# Nanobody variants against a bacterial DUF4375 domain-containing protein

Target, a bacterial DUF4375 domain-containing protein: MQLIEIEPYFWELYEDSENIYLNVCINMSAVSWAKTICLDKQTIQQYQTQGKGFIDDLAKRIESSQFRKDYERFYSFPDASAEQKEGMLLAFNEYRAKQNLSHLT

Starting nanobody, numbered sequentially along its chain: DVQLVESGGGLVQPGGSLRLSCAASGRTSDIVNDGWFRQAPGKEREFIGAIWKKIGWAYYALSEKGRFTISRDNSKNTLYLQMNSLRPEDTAVYYCAATRSYGIRQSLFAYWGQGTLVTVSS

Co-folded model of the target and the binder:
């Protein structure tokens, strides 16, 4: 599992040998959670051609769908498994450790 | 630090098939996308498609119409272009290219082969 791109406090993209994942941070007043999904090939092709801005727009729509509780009406991206989310957490913690080390030295 | 060498070009009849190879060497571990381009005489270099090395997902330019297939053998560090139903308009120098970027615009490809000539007889 490897972190490939991040919008701090909003979303991250991850990869392994089989899948590409999007984690979207959802903030609702005093409550926060995440929507973590497996992206499909067509969505990733748009990212490759359009760049980070495409994921920004997608993440905003996914966030809105959580507030409206209508994600399943518009998207078929499956949720990531618990093992996949654990791998993403390890990749994110490694990224943060490298950033902290580079700022301290 | 990355070297790319194309092979498999040559003369082929219209309607024929050809498979191009691109052998990569050097510091290839952080290459993200491999791509194929071509340049016909007097024309701009044209994107054919790219493959995300780690996951094996290929993207094709719309002009392909399903005649070309990009694949990769990770154990041989080799990229392939299978070309079917070849036409005289496919006559060009074919280039393989590589990038460390997750984007696939031509300007992002930092490493290029020397090219291999494909001639489709009229």
């Amino acid at each position: 599992m490897q972190l490939i791109e991040i919008e701090p406090y909003f979303w991250e993209l991850y990869e392994d040998s089989e899948n590409i994942y999007l984690n979207v941070c959802i903030n609702m007043s005093a409550v926060s959670w995440a929507k973590t999904i497996c992206l499909d090939k067509q969505t990733i092709q748009q990212y490759q051609t359009q760049g980070k801005g495409f994921i920004d727009d997608l993440a905003k729509r996914i966030e809105s769908s959580q507030f409206r509780k209508d994600y399943e009406r518009f998207y078929s991206f499956p949720d990531a498994s618990a093992e996949q989310k654990e791998g993403m957490l390890l990749a994110f913690n490694e990224y943060r450790a490298k950033q902290n080390l580079s700022h301290l030295t | 630090d990355v070297q790319l060498v194309e092979s498999g070009g040559g003369l082929v009849q219209p309607g024929g098939s050809l498979r191009l190879s691109c052998a990569a060497s050097g510091r290839t571990s952080d290459i993200v996308n491999d791509g194929w381009f071509r340049q016909a005489p007097g024309k701009e270099r044209e994107f054919i498609g790219a493959i995300w090395k780690k996951i094996g997902w290929a993207y094709y330019a719309l002009s392909e119409k399903g005649r070309f297939t990009i694949s990769r053998d990770n154990s041989k560090n080799t990229l392939y272009l299978q070309m079917n139903s070849l036409r005289p308009e496919d006559t060009a120098v074919y280039y393989c290219a590589a990038t460390r970027s997750y984007g696939i615009r031509q300007s992002l490809f930092a490493y290029w082969g020397q090219g291999t000539l494909v001639t489709v007889s009229s």

All structures and outcomes here are computed predictions, and none has been checked by experiment.

## Aspartate in place of Ile55

The variant with aspartate in place of Ile55 was predicted to bind far worse than the starting design, which remained the reference. In the binder's CDR2, isoleucine had rested against target Glu18, Asn19 and Ile20. No reliable complex emerged with aspartate, plausibly because it removed nonpolar surface and put a negative charge near Glu18.

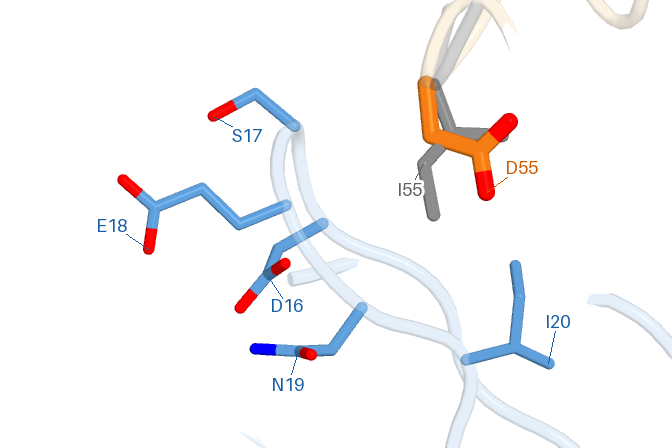
Aspartate (orange) in place of Ile55 (gray), overlaid on the reference pose, with target residues Asp16 to Ile20 in blue. In every panel, a dashed line is a polar contact in that particular model; the description keeps to bonds found in a majority of the models.

## Tryptophan in place of Tyr102, leucine in place of Ile104

When tryptophan in place of Tyr102 and leucine in place of Ile104 were modeled in CDR3, the complex was destabilized. Tryptophan still lay against target Ile4 and Tyr47 and gained a backbone hydrogen bond to Gln48, but lost tyrosine's bond to Glu15. Leucine kept its hold on target Gln48 and gave up Thr49. Either loss could have mattered.

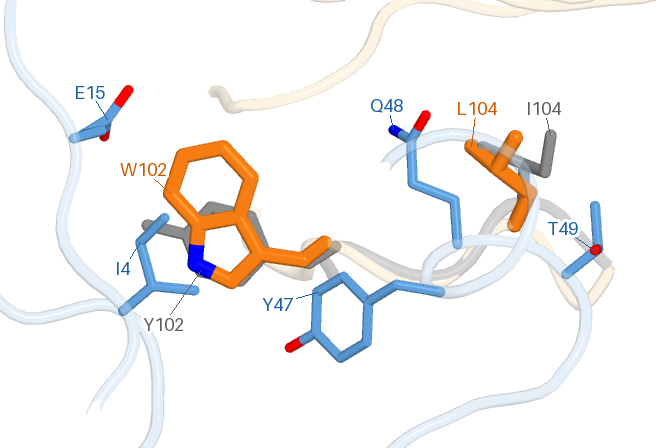
Tryptophan in place of Tyr102 and leucine in place of Ile104, with target Ile4, Glu15, Tyr47, Gln48 and Thr49.

## Leucine in place of Ile55, glutamine in place of Ala58

Swapped into the reference, leucine in place of Ile55 and glutamine in place of Ala58 impaired predicted binding. Leucine touched the same target residues as isoleucine, glutamine preserved the backbone hydrogen bond to target Gln45, and binder Lys54 gained a salt bridge to target Glu15. These contacts did not explain the decline.

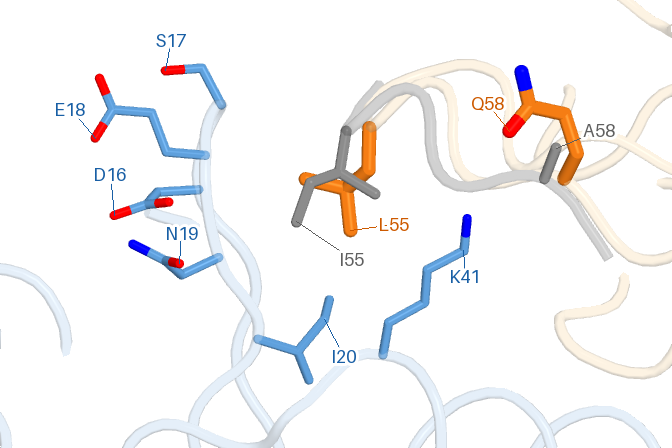
Leucine in place of Ile55 and glutamine in place of Ala58, with target Glu18, Asn19, Ile20 and Lys41.

## Arginine in place of Tyr59, asparagine in place of Tyr102

For arginine in place of Tyr59 with asparagine in place of Tyr102, the prediction was weaker binding. Arginine touched target Gln45 but missed Thr49, which binder Ile104 also lost. Asparagine hydrogen-bonded to target Tyr47 and the Ile4 backbone, giving up packing against Ile4 and the bond to Glu15. The new polar contacts apparently could not replace the two rings.

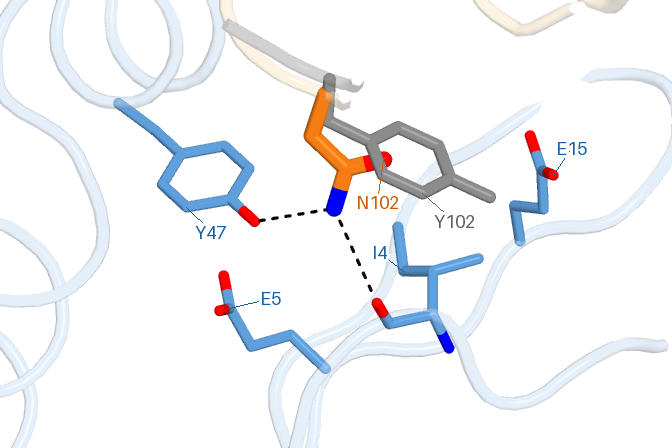
Asparagine in place of Tyr102, with target Ile4, Glu5, Glu15 and Tyr47.

## Tyrosine in place of Trp52, isoleucine in place of Trp57

When tyrosine in place of Trp52 and isoleucine in place of Trp57 were modeled, the complex was severely destabilized and its geometry uncertain. Both tryptophans had covered target Ile20 and Ile44, and Trp52 had also hydrogen-bonded to target Glu15. Shrinking both probably left this hydrophobic patch poorly covered.

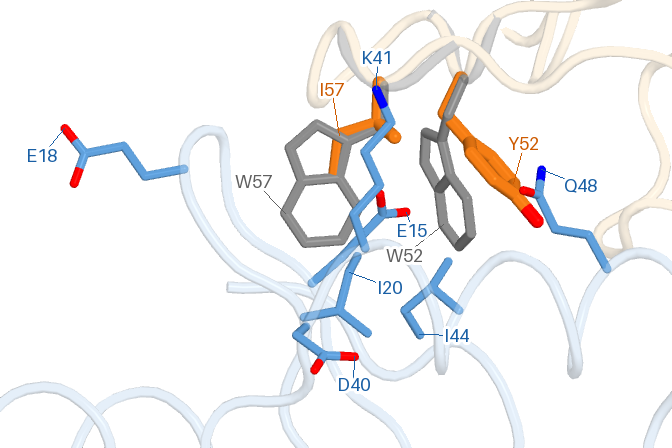
Tyrosine in place of Trp52 and isoleucine in place of Trp57, overlaid on the reference pose, with target Glu15, Ile20 and Ile44.

## Glutamate in place of Ile104

Introduced into the reference, glutamate in place of Ile104 sharply impaired predicted binding. Isoleucine had leaned on target Gln48 and Thr49, its backbone hydrogen-bonded to that of Gln48. The variant could not be placed with confidence, suggesting that a carboxylate was costly to bury against this helix.

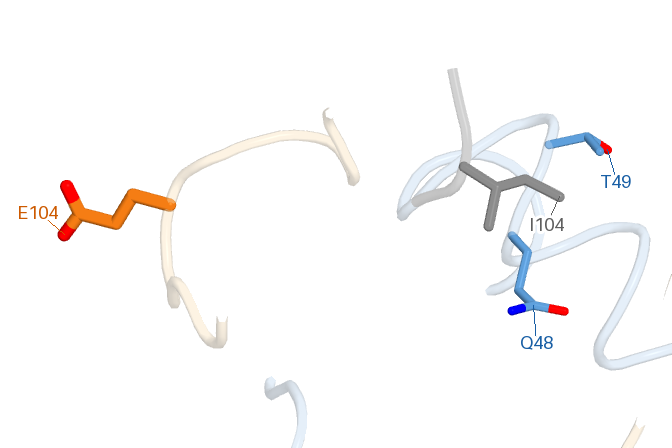
Glutamate in place of Ile104, overlaid on the reference pose, with target Gln48 and Thr49.

## Proline in place of Trp57, threonine in place of Ile104

The variant with proline in place of Trp57 and threonine in place of Ile104 was expected to bind far worse, and gave no dependable structure. Proline could hardly replace an indole spanning target Ile20, Asp40, Lys41 and Ile44, and may have distorted CDR2. Threonine offered less nonpolar surface to target Gln48 and Thr49.

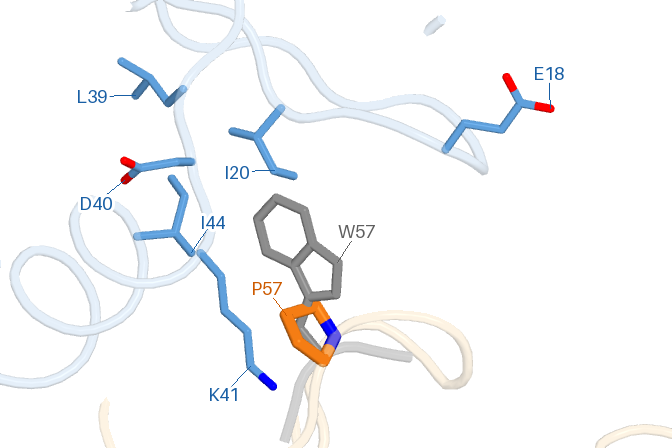
Proline in place of Trp57, overlaid on the reference pose, with target Ile20, Asp40, Lys41 and Ile44.

## Glutamate in place of Tyr59

When glutamate in place of Tyr59 was modeled, the complex became less stable. Glutamate stayed against target Gln45 and added a hydrogen bond to it, but lost Thr49. An exposed hydrogen bond competes with water, so it was probably worth less than a ring lying along the helix.

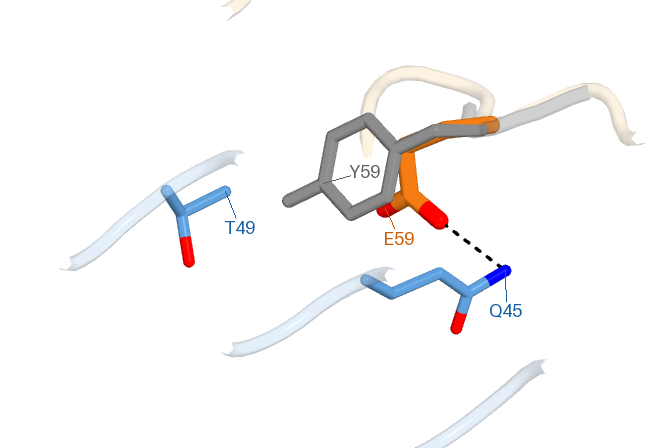
Glutamate in place of Tyr59, with target Gln45 and Thr49.

## Leucine in place of Ile104

Swapped in alone, leucine in place of Ile104 left predicted binding about the same and was not carried forward. Packing and backbone pairing with target Gln48 survived, while the Thr49 contact disappeared. Binder Lys54 gained a salt bridge to target Glu15, and binder Tyr102 a backbone hydrogen bond to Gln48. This tolerance pointed to Trp102 as the likelier liability in the earlier pair.

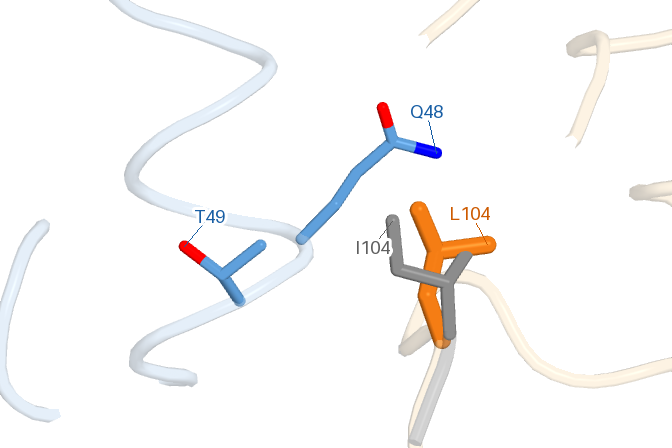
Leucine in place of Ile104, with target Gln48 and Thr49.

## Arginine in place of Lys54, phenylalanine in place of Tyr59

For arginine in place of Lys54 with phenylalanine in place of Tyr59, the prediction was stronger binding, and this variant became the reference. Arginine remained against target Glu15 and Asp16 and added a hydrogen bond to Gln2. Where tyrosine had touched target Gln45 and Thr49, phenylalanine lay along Lys41, Ile44, Gln45 and Gln48.

Hydrogen bonds from the binder's Ala58 backbone to target Gln45 and from binder Tyr102 to target Glu15 were lost. Broader packing by the less polar ring may have outweighed them, though neither mutation was tried alone.

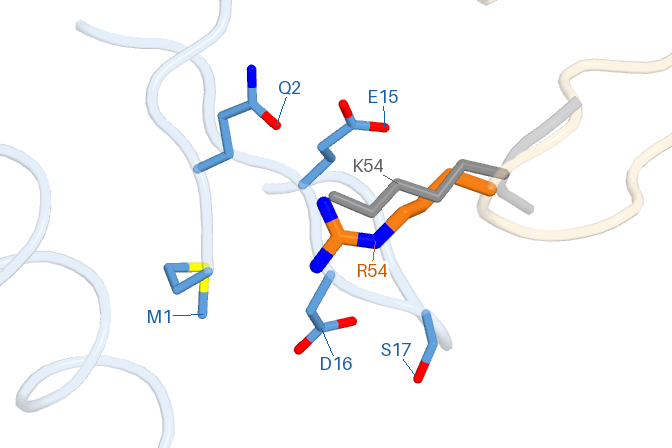
Arginine in place of Lys54, with target Gln2, Glu15 and Asp16.

## Tyrosine in place of Gly103

When tyrosine in place of Gly103 was modeled, the complex was stabilized, and the mutation joined the reference. Glycine had only grazed target Gln48, whereas tyrosine settled against Tyr47 and Gly51 and hydrogen-bonded to Glu5. The ring seemed to fill unused space, helped by the lack of a side chain on Gly51.

Nearby, binder Tyr102 left target Tyr47, regained its bond to Glu15 and made a backbone hydrogen bond to Gln48. Binder Arg54 lost its bond to target Gln2.

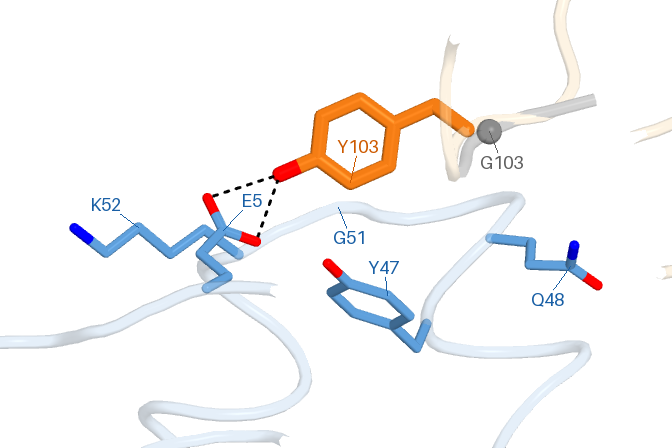
Tyrosine in place of Gly103, with target Glu5, Tyr47, Gln48 and Gly51.

## Tyrosine in place of Arg54, aspartate in place of Trp57

Placed in the new reference, tyrosine in place of Arg54 and aspartate in place of Trp57 greatly impaired predicted binding, leaving no trustworthy arrangement. Tyrosine removed a positive charge beside target Glu15 and Asp16. Aspartate presumably uncovered target Ile20 and Ile44 while bringing a like charge toward Asp40.

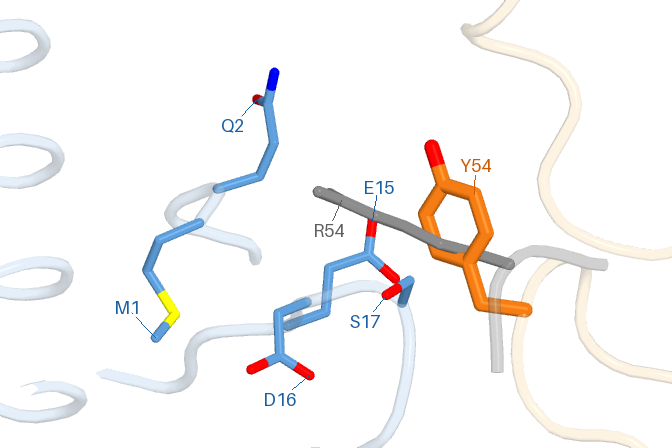
Tyrosine in place of Arg54, with target Gln2, Glu15 and Asp16.

## Methionine in place of Trp52, lysine in place of Arg54

The variant with methionine in place of Trp52 and lysine in place of Arg54 was predicted to bind better and became the reference. Methionine kept target Ile20 and Ile44 but shed tryptophan's contacts with Ile4, Glu15 and Gln48. Lysine, like arginine, met target Glu15 and Asp16. Binder Asn33 and Tyr102 lost hydrogen bonds to target Gln48. A flexible methionine might have fitted more easily, but the contacts did not account for the gain.

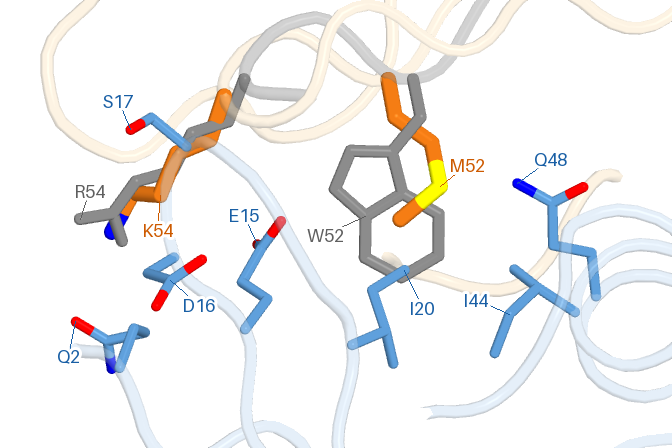
Methionine in place of Trp52 and lysine in place of Arg54, with target Glu15, Asp16, Ile20 and Ile44.

## Asparagine in place of Ile55, arginine in place of Tyr103

When asparagine in place of Ile55 and arginine in place of Tyr103 were modeled, the complex was strongly destabilized, with no convincing binding mode. Isoleucine had lined target Ser17 through Ile20, and tyrosine had covered Tyr47 and Gly51. More polar side chains probably served these packing roles poorly.

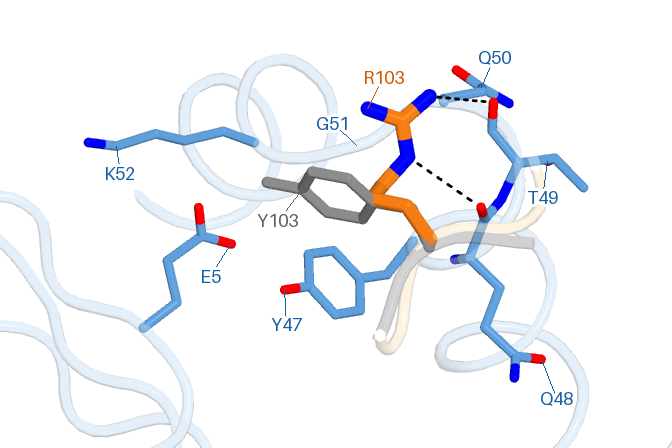
Arginine in place of Tyr103, with target Glu5, Tyr47 and Gly51.

## Isoleucine in place of Phe59, phenylalanine in place of Tyr102

Swapped into the reference, isoleucine in place of Phe59 and phenylalanine in place of Tyr102 weakened predicted binding. Isoleucine reached only Gln45 on the target helix. Phe102 added contacts with target Ile44, Tyr47 and Gln48 but had no hydroxyl for Glu15, and binder Ala58 lost a backbone hydrogen bond to target Lys41. New contacts, here and elsewhere, apparently did not compensate.

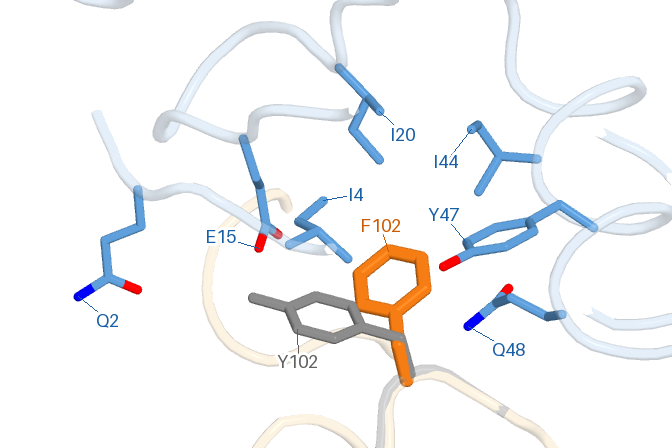
Phenylalanine in place of Tyr102, with target Ile4, Glu15, Ile44, Tyr47 and Gln48.

## Leucine in place of Tyr102, glutamine in place of Tyr103

For leucine in place of Tyr102 with glutamine in place of Tyr103, the prediction was much weaker binding. Leucine still touched target Ile4, and glutamine still touched Tyr47 and Gly51, but the hydroxyl bonds to Glu15 and Glu5 were gone. Binder Ile104 also lost its backbone pairing with target Gln48, and binder Met52 left target Ile44, suggesting a wider disturbance.

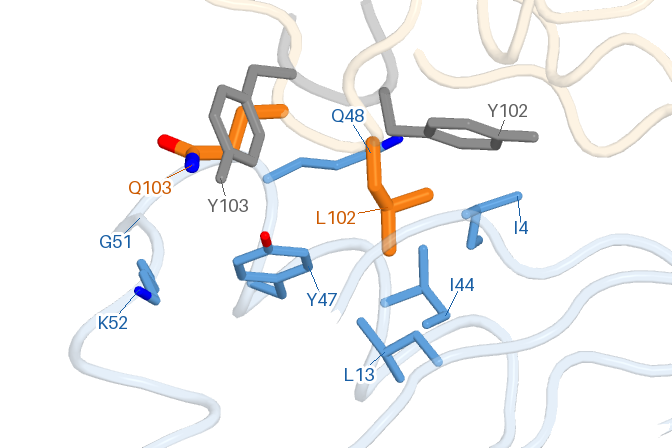
Leucine in place of Tyr102 and glutamine in place of Tyr103, with target Ile4, Ile44, Tyr47 and Gly51.

## Glutamine in place of Lys54, alanine in place of Tyr103

When glutamine in place of Lys54 and alanine in place of Tyr103 were modeled, the complex was far less stable. Glutamine stayed beside target Glu15 and Asp16 and hydrogen-bonded to the Glu15 backbone, but carried no complementary charge. Alanine merely brushed target Gln48, abandoning Glu5, Tyr47 and Gly51. This echoed the earlier comparison with glycine, although the lost charge may have contributed.

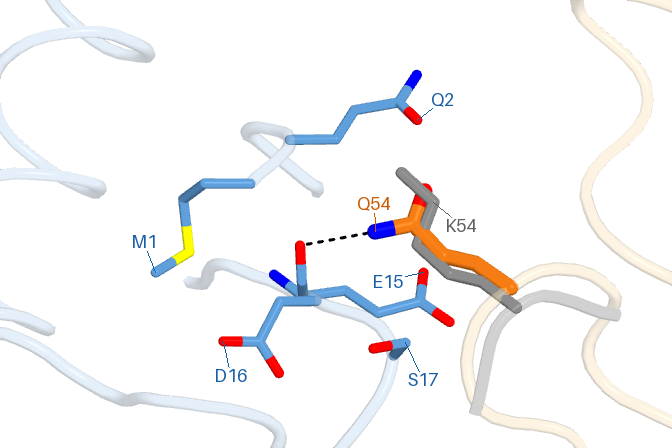
Glutamine in place of Lys54, with target Gln2, Glu15 and Asp16.

## Tyrosine in place of Phe59, isoleucine in place of Tyr103

Introduced into the reference, tyrosine in place of Phe59 and isoleucine in place of Tyr103 impaired predicted binding. Tyr59 returned to target Gln45 and Thr49, leaving Lys41, Ile44 and Gln48, perhaps because its hydroxyl resisted burial. Isoleucine touched target Tyr47 and Gln48 but lost Gly51 and the bond to Glu5.

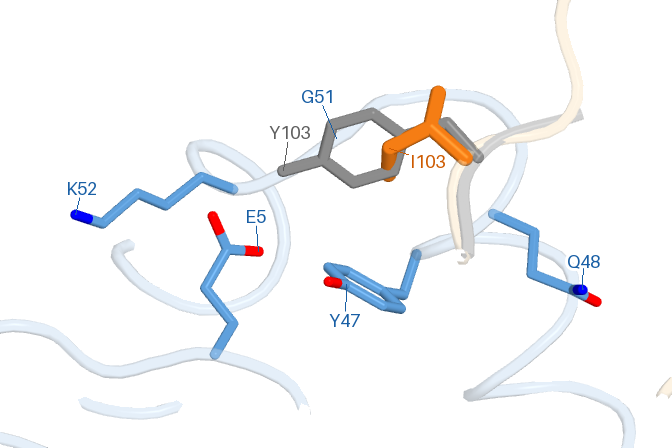
Isoleucine in place of Tyr103, with target Glu5, Tyr47, Gln48 and Gly51.

## The final design and what the predictions favored

The best design carried methionine in place of Trp52, phenylalanine in place of Tyr59 and tyrosine in place of Gly103. Its interface was modeled with confidence, and it was predicted to bind far better than the start.

Final sequence: DVQLVESGGGLVQPGGSLRLSCAASGRTSDIVNDGWFRQAPGKEREFIGAIMKKIGWAFYALSEKGRFTISRDNSKNTLYLQMNSLRPEDTAVYYCAATRSYYIRQSLFAYWGQGTLVTVSS

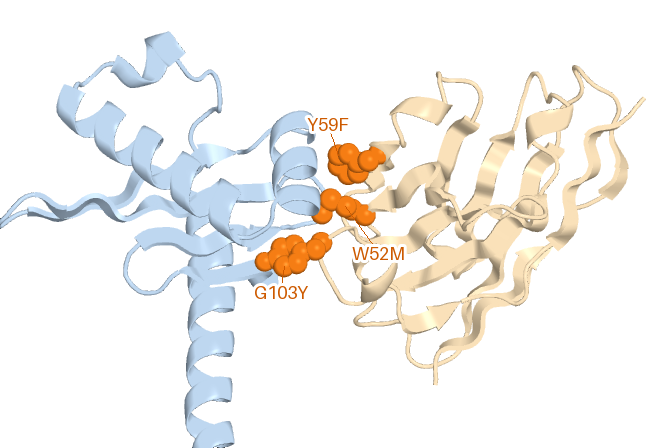
The final complex, with the target pale blue, the binder pale orange and side chains that differ from the start as orange spheres.

In CDR2, the predictions favored hydrophobic cover over target Ile20 and Ile44, supplied by binder Met52, Ile55 and Trp57, with Phe59 extending along the helix. They were also consistent with keeping a positive side chain at binder position 54, beside target Glu15 and Asp16.

In CDR3, they favored tyrosines at 102 and 103, whose rings met target Ile4 and Tyr47, respectively, and whose hydroxyls could reach Glu15 and Glu5. Binder position 104 accepted isoleucine or leucine, with its backbone paired to target Gln48.

The predictions argued against acidic residues at binder positions 55, 59 and 104. Every variant that replaced Trp57, Tyr102 or Tyr103 also fared worse, so these are best retained, although each was replaced only alongside another mutation.